# Minibinder mutations against a DUF4298 domain-containing protein

The target is a DUF4298 domain-containing protein from Caldilineaceae.

Target sequence: MLDLKIVAERLDRPELEVMQQSLRAYLLREIGLIEAEIQRYRECYSVFEPEELHNLIEAGAVSPHPAWEDYLEWQNGVDAVADLHELLLSDASQK

Starting binder sequence: MDVKEALKKWKEIIDERDEKGSVDDEEMRKFIKETIKAIEEYIRELKREIKEIGGDSEDEETERHRLERKLRRAERQLEYIKWWKRNV

Predicted complex (target, then binder):
């Protein structure tokens, strides 16, 4: 089990600094995973924004299974990335 | 039935039906309607919880953001099931 105190001591860095940088690294990693998933949707459907995928579904240009589910996850991903960026920005402006 | 488990089961059923061409039946349509009702009740509960948060403290803003995210996800899931219901 990782222990913040031990890690900070071994790295000769303040606990708060190790914690803050770890949180930032975690948030950036989560953003990267979601952005990669979003990029897969762009490539899969040859579109750039979720609304374009929605238009393809409504026009009957793609099968609604699984395009509808991909559209939902894409929208959820956009919201999640925005939330994670907000957390990163808020922390940065307080430092 | 838990909303998350209902939606997971729903996805499995739709994927199988789409792949195999299985015939839809009255039990399937009843399951759709029950799932919609479960999601709608969950949405009402989330809206009530959000309304009950009366202030703007740091803790209250954090909780409001958490609930609003859940609400948006639930509303998207409802739209998905309703779209599918129209196309069954």
């Amino acid at each position: 089990m990782l222990d913040l105190k031990i890690v900070a001591e071994r790295l000769d860095r303040p606990e708060l600094e190790v914690m803050q940088q770890s949180l930032r690294a975690y948030l950036l990693r989560e953003i990267g995973l979601i952005e990669a998933e979003i990029q897969r949707y762009r490539e899969c459907y040859s579109v750039f924004e979720p609304e374009e995928l929605h238009n393809l579904i409504e026009a009957g240009a793609v099968s609604p299974h699984p395009a509808w589910e991909d559209y939902l996850e894409w929208q959820n991903g956009v919201d999640a990335v925005a939330d994670l960026h907000e957390l990163l920005l808020s922390d940065a402006s307080q430092k | 039935m838990d909303v998350k488990e209902a939606l997971k089961k729903w996805k499995e059923i739709i994927d199988e039906r789409d792949e195999k061409g299985s015939v839809d039946d009255e039990e399937m349509r009843k399951f759709i309607k029950e799932t919609i009702k479960a999601i709608e009740e969950y949405i009402r509960e989330l809206k009530r919880e959000i309304k009950e948060i009366g202030g703007d403290s740091e803790d209250e803003e954090t909780e409001r953001h958490r609930l609003e995210r859940k609400l948006r996800r639930a509303e998207r899931q409802l739209e998905y099931i309703k779209w599918w219901k129209r196309n069954v």

Every structure and binding effect described here is a computational prediction, not a measurement.

## Glu79→Tyr

Glu79→Tyr leaves predicted affinity essentially unchanged. Glu79, in the binder's third helix, rests against the target's Trp68. Tyrosine keeps that contact and adds a hydrogen bond to target His54, but with no apparent benefit, so the starting design remains the parent.

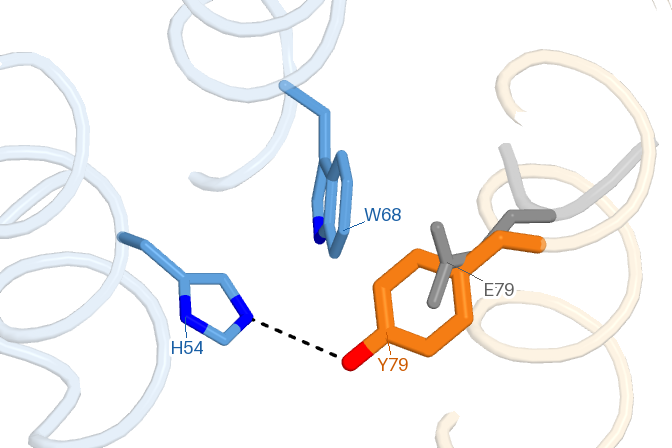
Glu79→Tyr beside target His54 and Trp68, with the old side chain gray, the new one orange and target residues blue. The close-ups each come from a single predicted structure, whose polar contacts are dashed; some don't hold up in repeat predictions, and the text doesn't count them.

## Lys11→Leu

Lys11→Leu is predicted to destabilize the complex severely. Lys11, in the binder's first helix, has no consistent target contact, yet with leucine there the binder cannot be placed reliably. The contacts don't explain this, though the lysine's positive charge may help near the target's acidic Glu69.

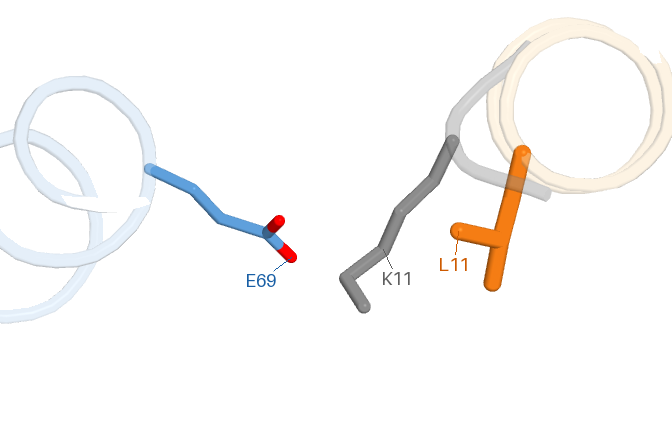
Lys11→Leu, overlaid on the parent's pose, near target Glu69.

## Asp18→Thr + Arg76→Val

Asp18→Thr + Arg76→Val scores far below the parent. Asp18, in the binder's first helix, touches target His65. Arg76, in the third, lies against target Gln75, hydrogen-bonds to Asn76 and forms a salt bridge with Asp79. Valine is too short and nonpolar to replace those bonds, a plausible reason for the uncertain pose, but either mutation could contribute.

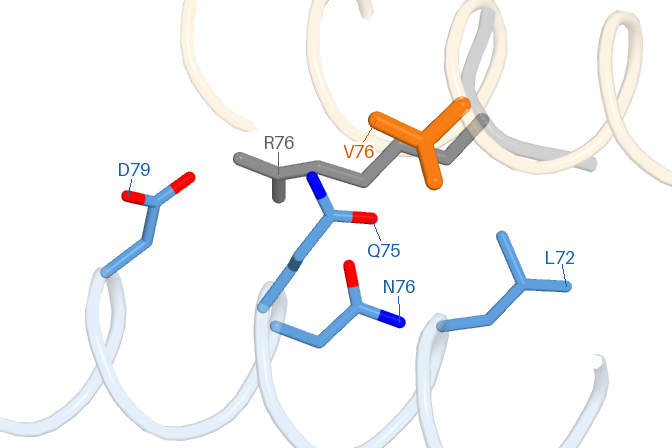
Arg76→Val, overlaid on the parent's pose, with target Leu72, Gln75, Asn76 and Asp79.

## Asp18→His + Trp83→Phe

With Asp18→His + Trp83→Phe, the modelled interaction gets weaker, and the binding mode is unclear. The binder's Trp83, in helix 3, sits against target Pro64 and Trp68, and phenylalanine offers them a smaller ring. Histidine also replaces the acid beside target His65, so the two effects cannot be separated.

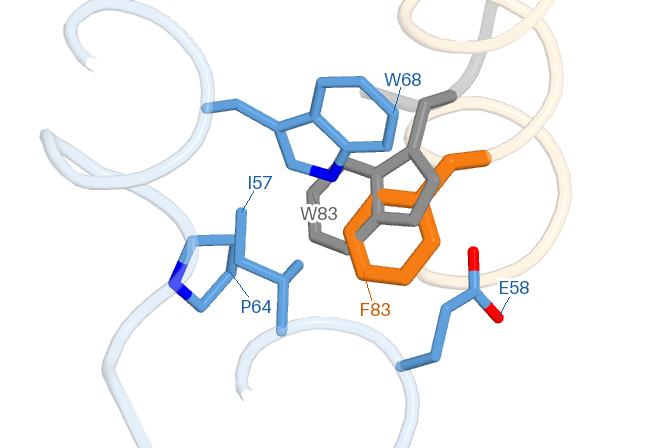
Trp83→Phe with target Ile57, Glu58, Pro64 and Trp68.

## Arg76→Lys

Arg76→Lys is inferior by the score and has no dependable pose. Lysine keeps the positive charge, so charge alone seems insufficient. Arginine's longer reach and flat guanidinium group, with several hydrogen-bond donors, probably let it engage target Asn76 and Asp79 together.

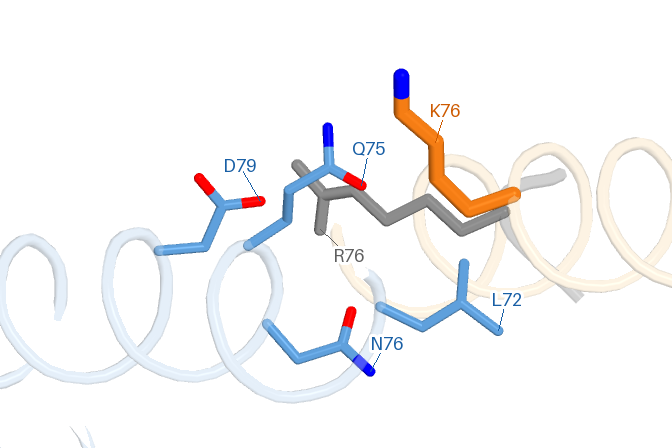
Arg76→Lys, overlaid on the parent's pose, with target Leu72, Gln75, Asn76 and Asp79.

## Trp83→Leu + Trp84→Tyr

Predicted affinity decreases sharply with Trp83→Leu + Trp84→Tyr. In the parent, these helix 3 tryptophans cover neighboring parts of the target: Trp83 meets Pro64 and Trp68, while Trp84 meets His65. Both replacements are smaller, and the candidate finds no convincing placement. Broad ring surfaces probably suit this patch, though neither mutation is tested alone.

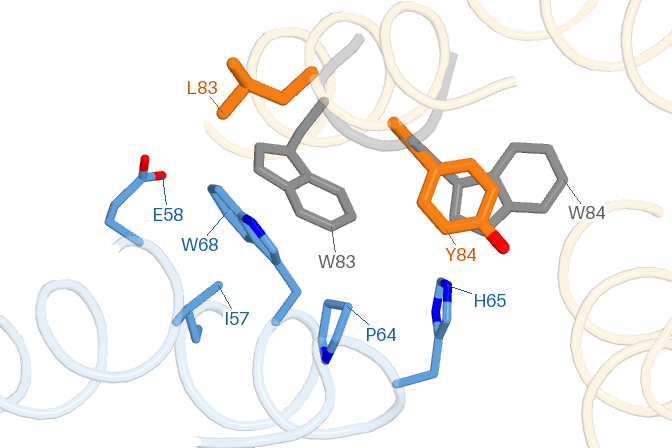
Trp83→Leu + Trp84→Tyr, overlaid on the parent's pose, with target Ile57, Glu58, Pro64, His65 and Trp68.

## Tyr80→Phe

Tyr80→Phe scores far below the parent, and its pose is unresolved. The binder's Tyr80, in helix 3, nestles against target Trp68 and Leu72. Phenylalanine keeps the ring and removes only the hydroxyl, which suggests that this polar tip matters, although the parent's steady contacts show no hydrogen bond for it.

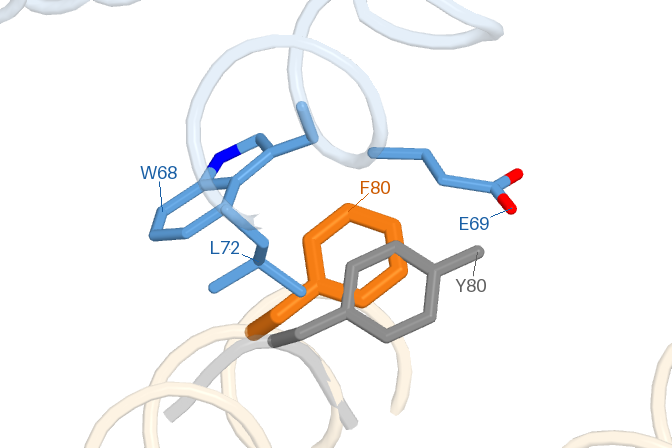
Tyr80→Phe, overlaid on the parent's pose, with target Trp68, Glu69 and Leu72.

## Arg76→Gln + Tyr80→Asp

The modelled interaction gets much weaker with Arg76→Gln + Tyr80→Asp, and no clear binding mode emerges. Glutamine cannot form a salt bridge with target Asp79. Aspartate puts a small, charged group where a ring met target Trp68 and Leu72, on an already acidic surface. Either change could be costly.

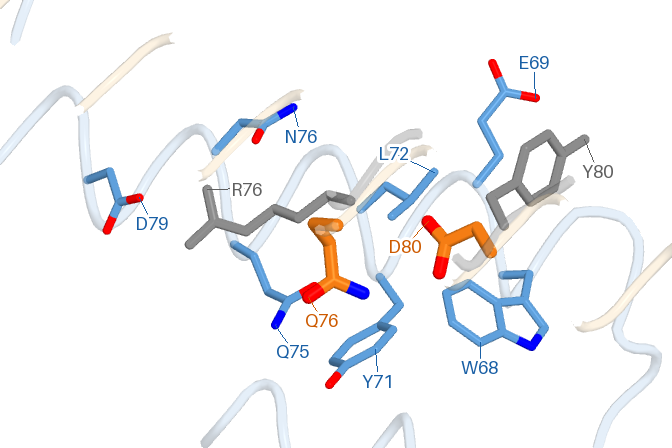
Arg76→Gln + Tyr80→Asp, overlaid on the parent's pose, with target Trp68, Glu69, Tyr71, Leu72, Gln75, Asn76 and Asp79.

## Arg73→Gln

Arg73→Gln is predicted to stabilize the complex and becomes the new parent. Both side chains at this helix 3 position touch target Asn76, so the contacts don't explain the gain. The arginine has no salt bridge to the target, and a neutral amide may ease repulsion among the binder's clustered arginines.

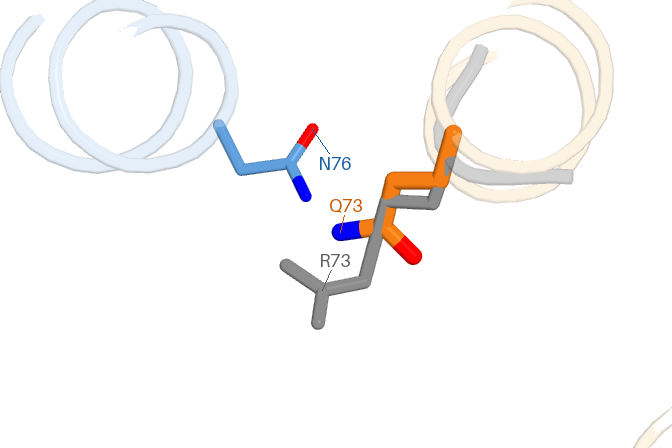
Arg73→Gln beside target Asn76.

## Arg69→Met + Gln77→Asn

Predicted affinity increases greatly with Arg69→Met + Gln77→Asn, and both helix 3 mutations are carried forward. In the parent, Arg69 forms a salt bridge with target Asp83, whereas methionine lies against target Asp79. Binder residue 77 only grazes target Leu72 before and after, and binder Asp18 loses its contact with target His65.

Exposed salt bridges often contribute little because water competes for both charges, and methionine may fit this spot more snugly. Still, the gain belongs to the pair.

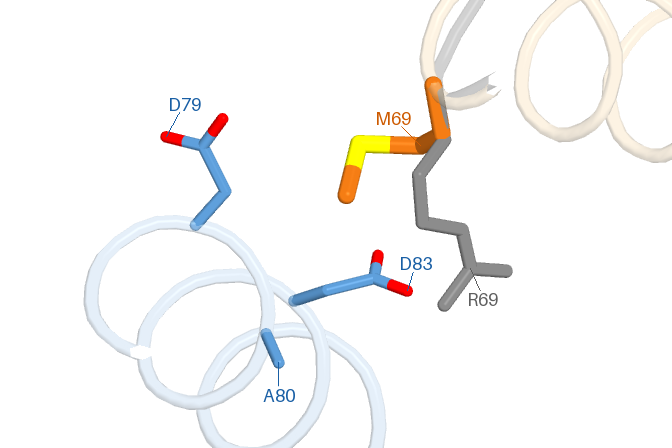
Arg69→Met with target Asp79, Ala80 and Asp83.

## Tyr80→Met

Tyr80→Met is greatly inferior by the score. In the current parent, the binder's Tyr80 contacts target Trp68, Glu69 and Leu72 and hydrogen-bonds to Glu69. Methionine is hydrophobic but cannot donate that bond, and the candidate's placement is uncertain. The bond also offers a possible explanation for the earlier phenylalanine result.

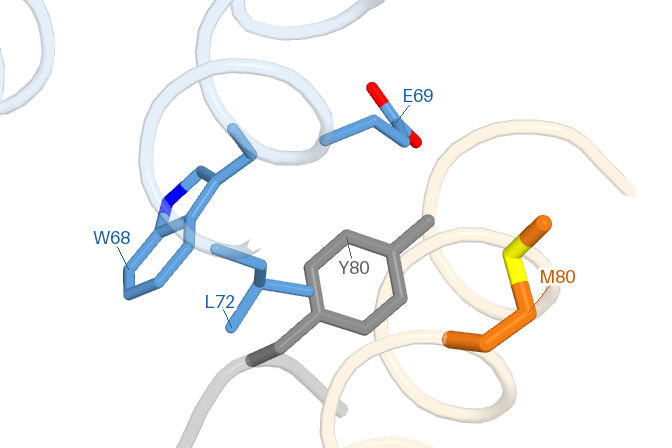
Tyr80→Met, overlaid on the parent's pose, with target Trp68, Glu69 and Leu72.

## Tyr80→Ile

With Tyr80→Ile, predicted affinity decreases steeply, and the pose is unreliable. Short, branched isoleucine has neither a flat face for target Trp68 and Leu72 nor a hydroxyl for Glu69. The site appears to need more than hydrophobicity.

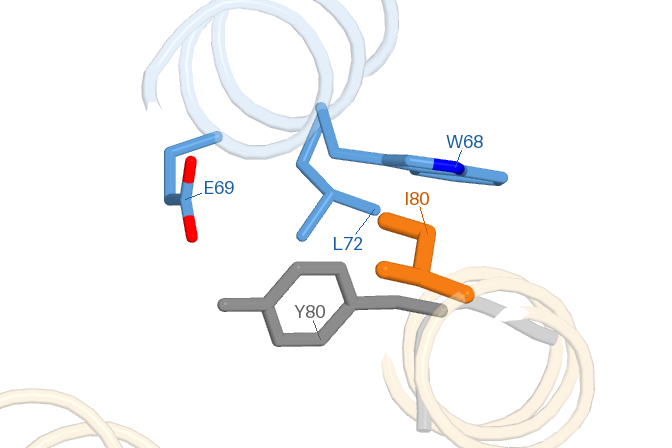
Tyr80→Ile, overlaid on the parent's pose, with target Trp68, Glu69 and Leu72.

## Lys82→Gln

Lys82→Gln scores about level with the parent and is not kept. Although this position sits among interface residues in the binder's third helix, neither side chain makes lasting contact with the target, which fits the neutral result.

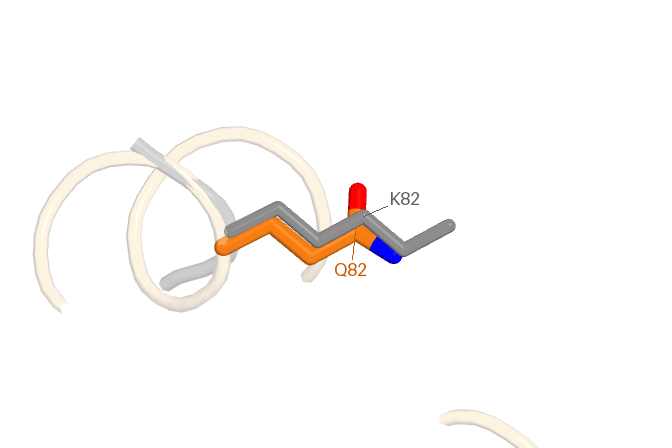
Lys82→Gln, with no target residue close enough to be drawn.

## Arg72→Val + Glu79→Val

Arg72→Val + Glu79→Val is predicted to destabilize the complex heavily, leaving no trustworthy pose. The binder's Arg72 forms a salt bridge with target Asp79, and its Glu79 touches target Trp68. Valine cannot form the bridge, has little reach, and is a relatively poor helix former at both helix 3 sites. Since position 79 tolerates tyrosine, losing Arg72 is a reasonable suspect, but that is unproven.

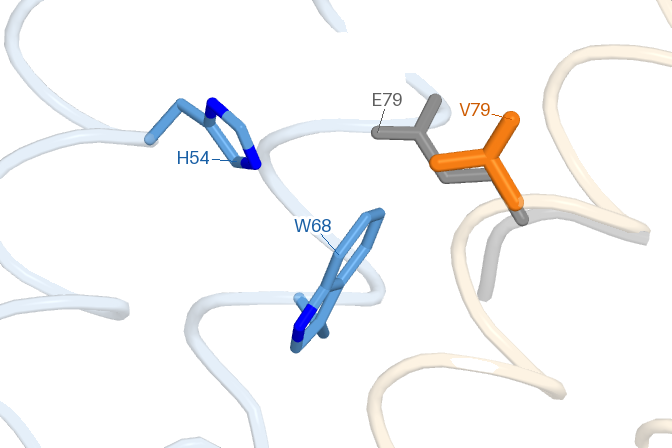
Glu79→Val, overlaid on the parent's pose, with target His54 and Trp68.

## Arg76→Val + Tyr80→Ala

Arg76→Val + Tyr80→Ala scores far below the parent and cannot be positioned with any certainty. The small replacements lack the groups that bond to target Asn76, Asp79 and Glu69, and they offer little surface to Trp68 and Leu72. The result agrees with the single mutations at both binder positions.

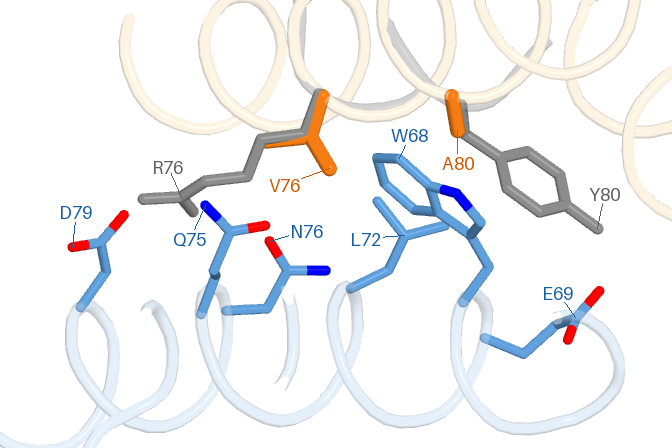
Arg76→Val + Tyr80→Ala, overlaid on the parent's pose, with target Trp68, Glu69, Leu72, Gln75, Asn76 and Asp79.

## Ile14→His

The modelled interaction gets far weaker with Ile14→His, and the binding mode is ill defined. Ile14, in the binder's first helix, presents a hydrocarbon surface to target His65. A rigid, polar imidazole may fit poorly there, or lose hydration without finding a compensating partner.

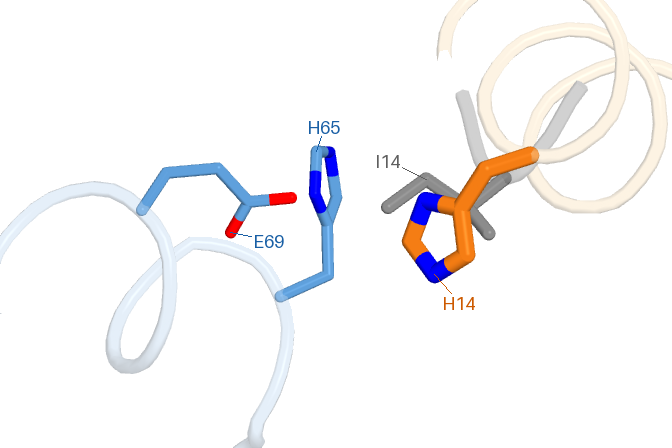
Ile14→His with target His65 and Glu69.

## Ile14→Leu

Ile14→Leu is superior by the score and is kept. Leucine touches target His65 just as isoleucine does, so no new contact accounts for the gain. It preserves the nonpolar character that histidine lacks, while its different branching may improve the fit and favor the helix.

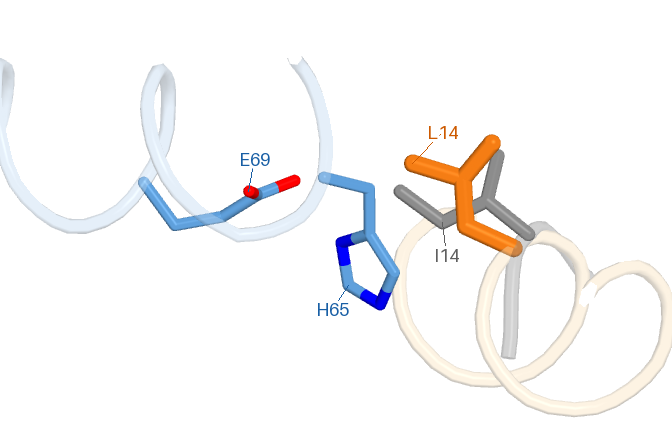
Ile14→Leu with target His65 and Glu69.

## The resulting design and what the target favors

The best design carries Ile14→Leu + Arg69→Met + Arg73→Gln + Gln77→Asn. It scores far above the starting binder, and its interface is predicted with confidence.

Final binder sequence: MDVKEALKKWKEILDERDEKGSVDDEEMRKFIKETIKAIEEYIRELKREIKEIGGDSEDEETERHRLEMKLRQAERNLEYIKWWKRNV

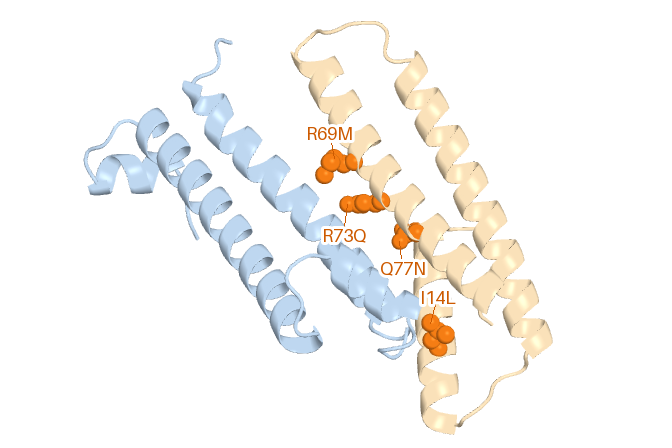
The final complex, with the target pale blue, the binder pale orange and side chains that differ from the start as orange spheres.

The predictions favor an interface carried mainly by the binder's third helix. The best-supported requirements are tyrosine at 80, offering a ring to target Trp68 and Leu72 and a hydroxyl to Glu69, and arginine at 76, bonding to target Asn76 and Asp79. Even phenylalanine and lysine, their close relatives, score worse.

Binder Arg72, Trp83 and Trp84 also look worth keeping, though that evidence comes from paired mutations. Arg72 pairs with target Asp79, and Trp84 covers target Pro64 and His65. In the final model, Trp83 contacts target Ile57, Pro64 and Trp68 and hydrogen-bonds to Glu58. Further along the helix, the predictions prefer neutral Gln73 and the combination of Met69 with Asn77, while the binder's own His65 hydrogen-bonds to target Asp83. Tyrosine at 79 and glutamine at 82 are tolerated without benefit.

In the binder's first helix, the predictions favor an aliphatic residue at 14 against target His65, with leucine the best tried. They also favor keeping Lys11, which touches target Glu69 in the final model, where binder Asp15 hydrogen-bonds to target His65. The changes they disfavor are shrinking the aromatic side chains, removing Tyr80's hydroxyl, replacing Arg76, and placing leucine at 11 or histidine at 14.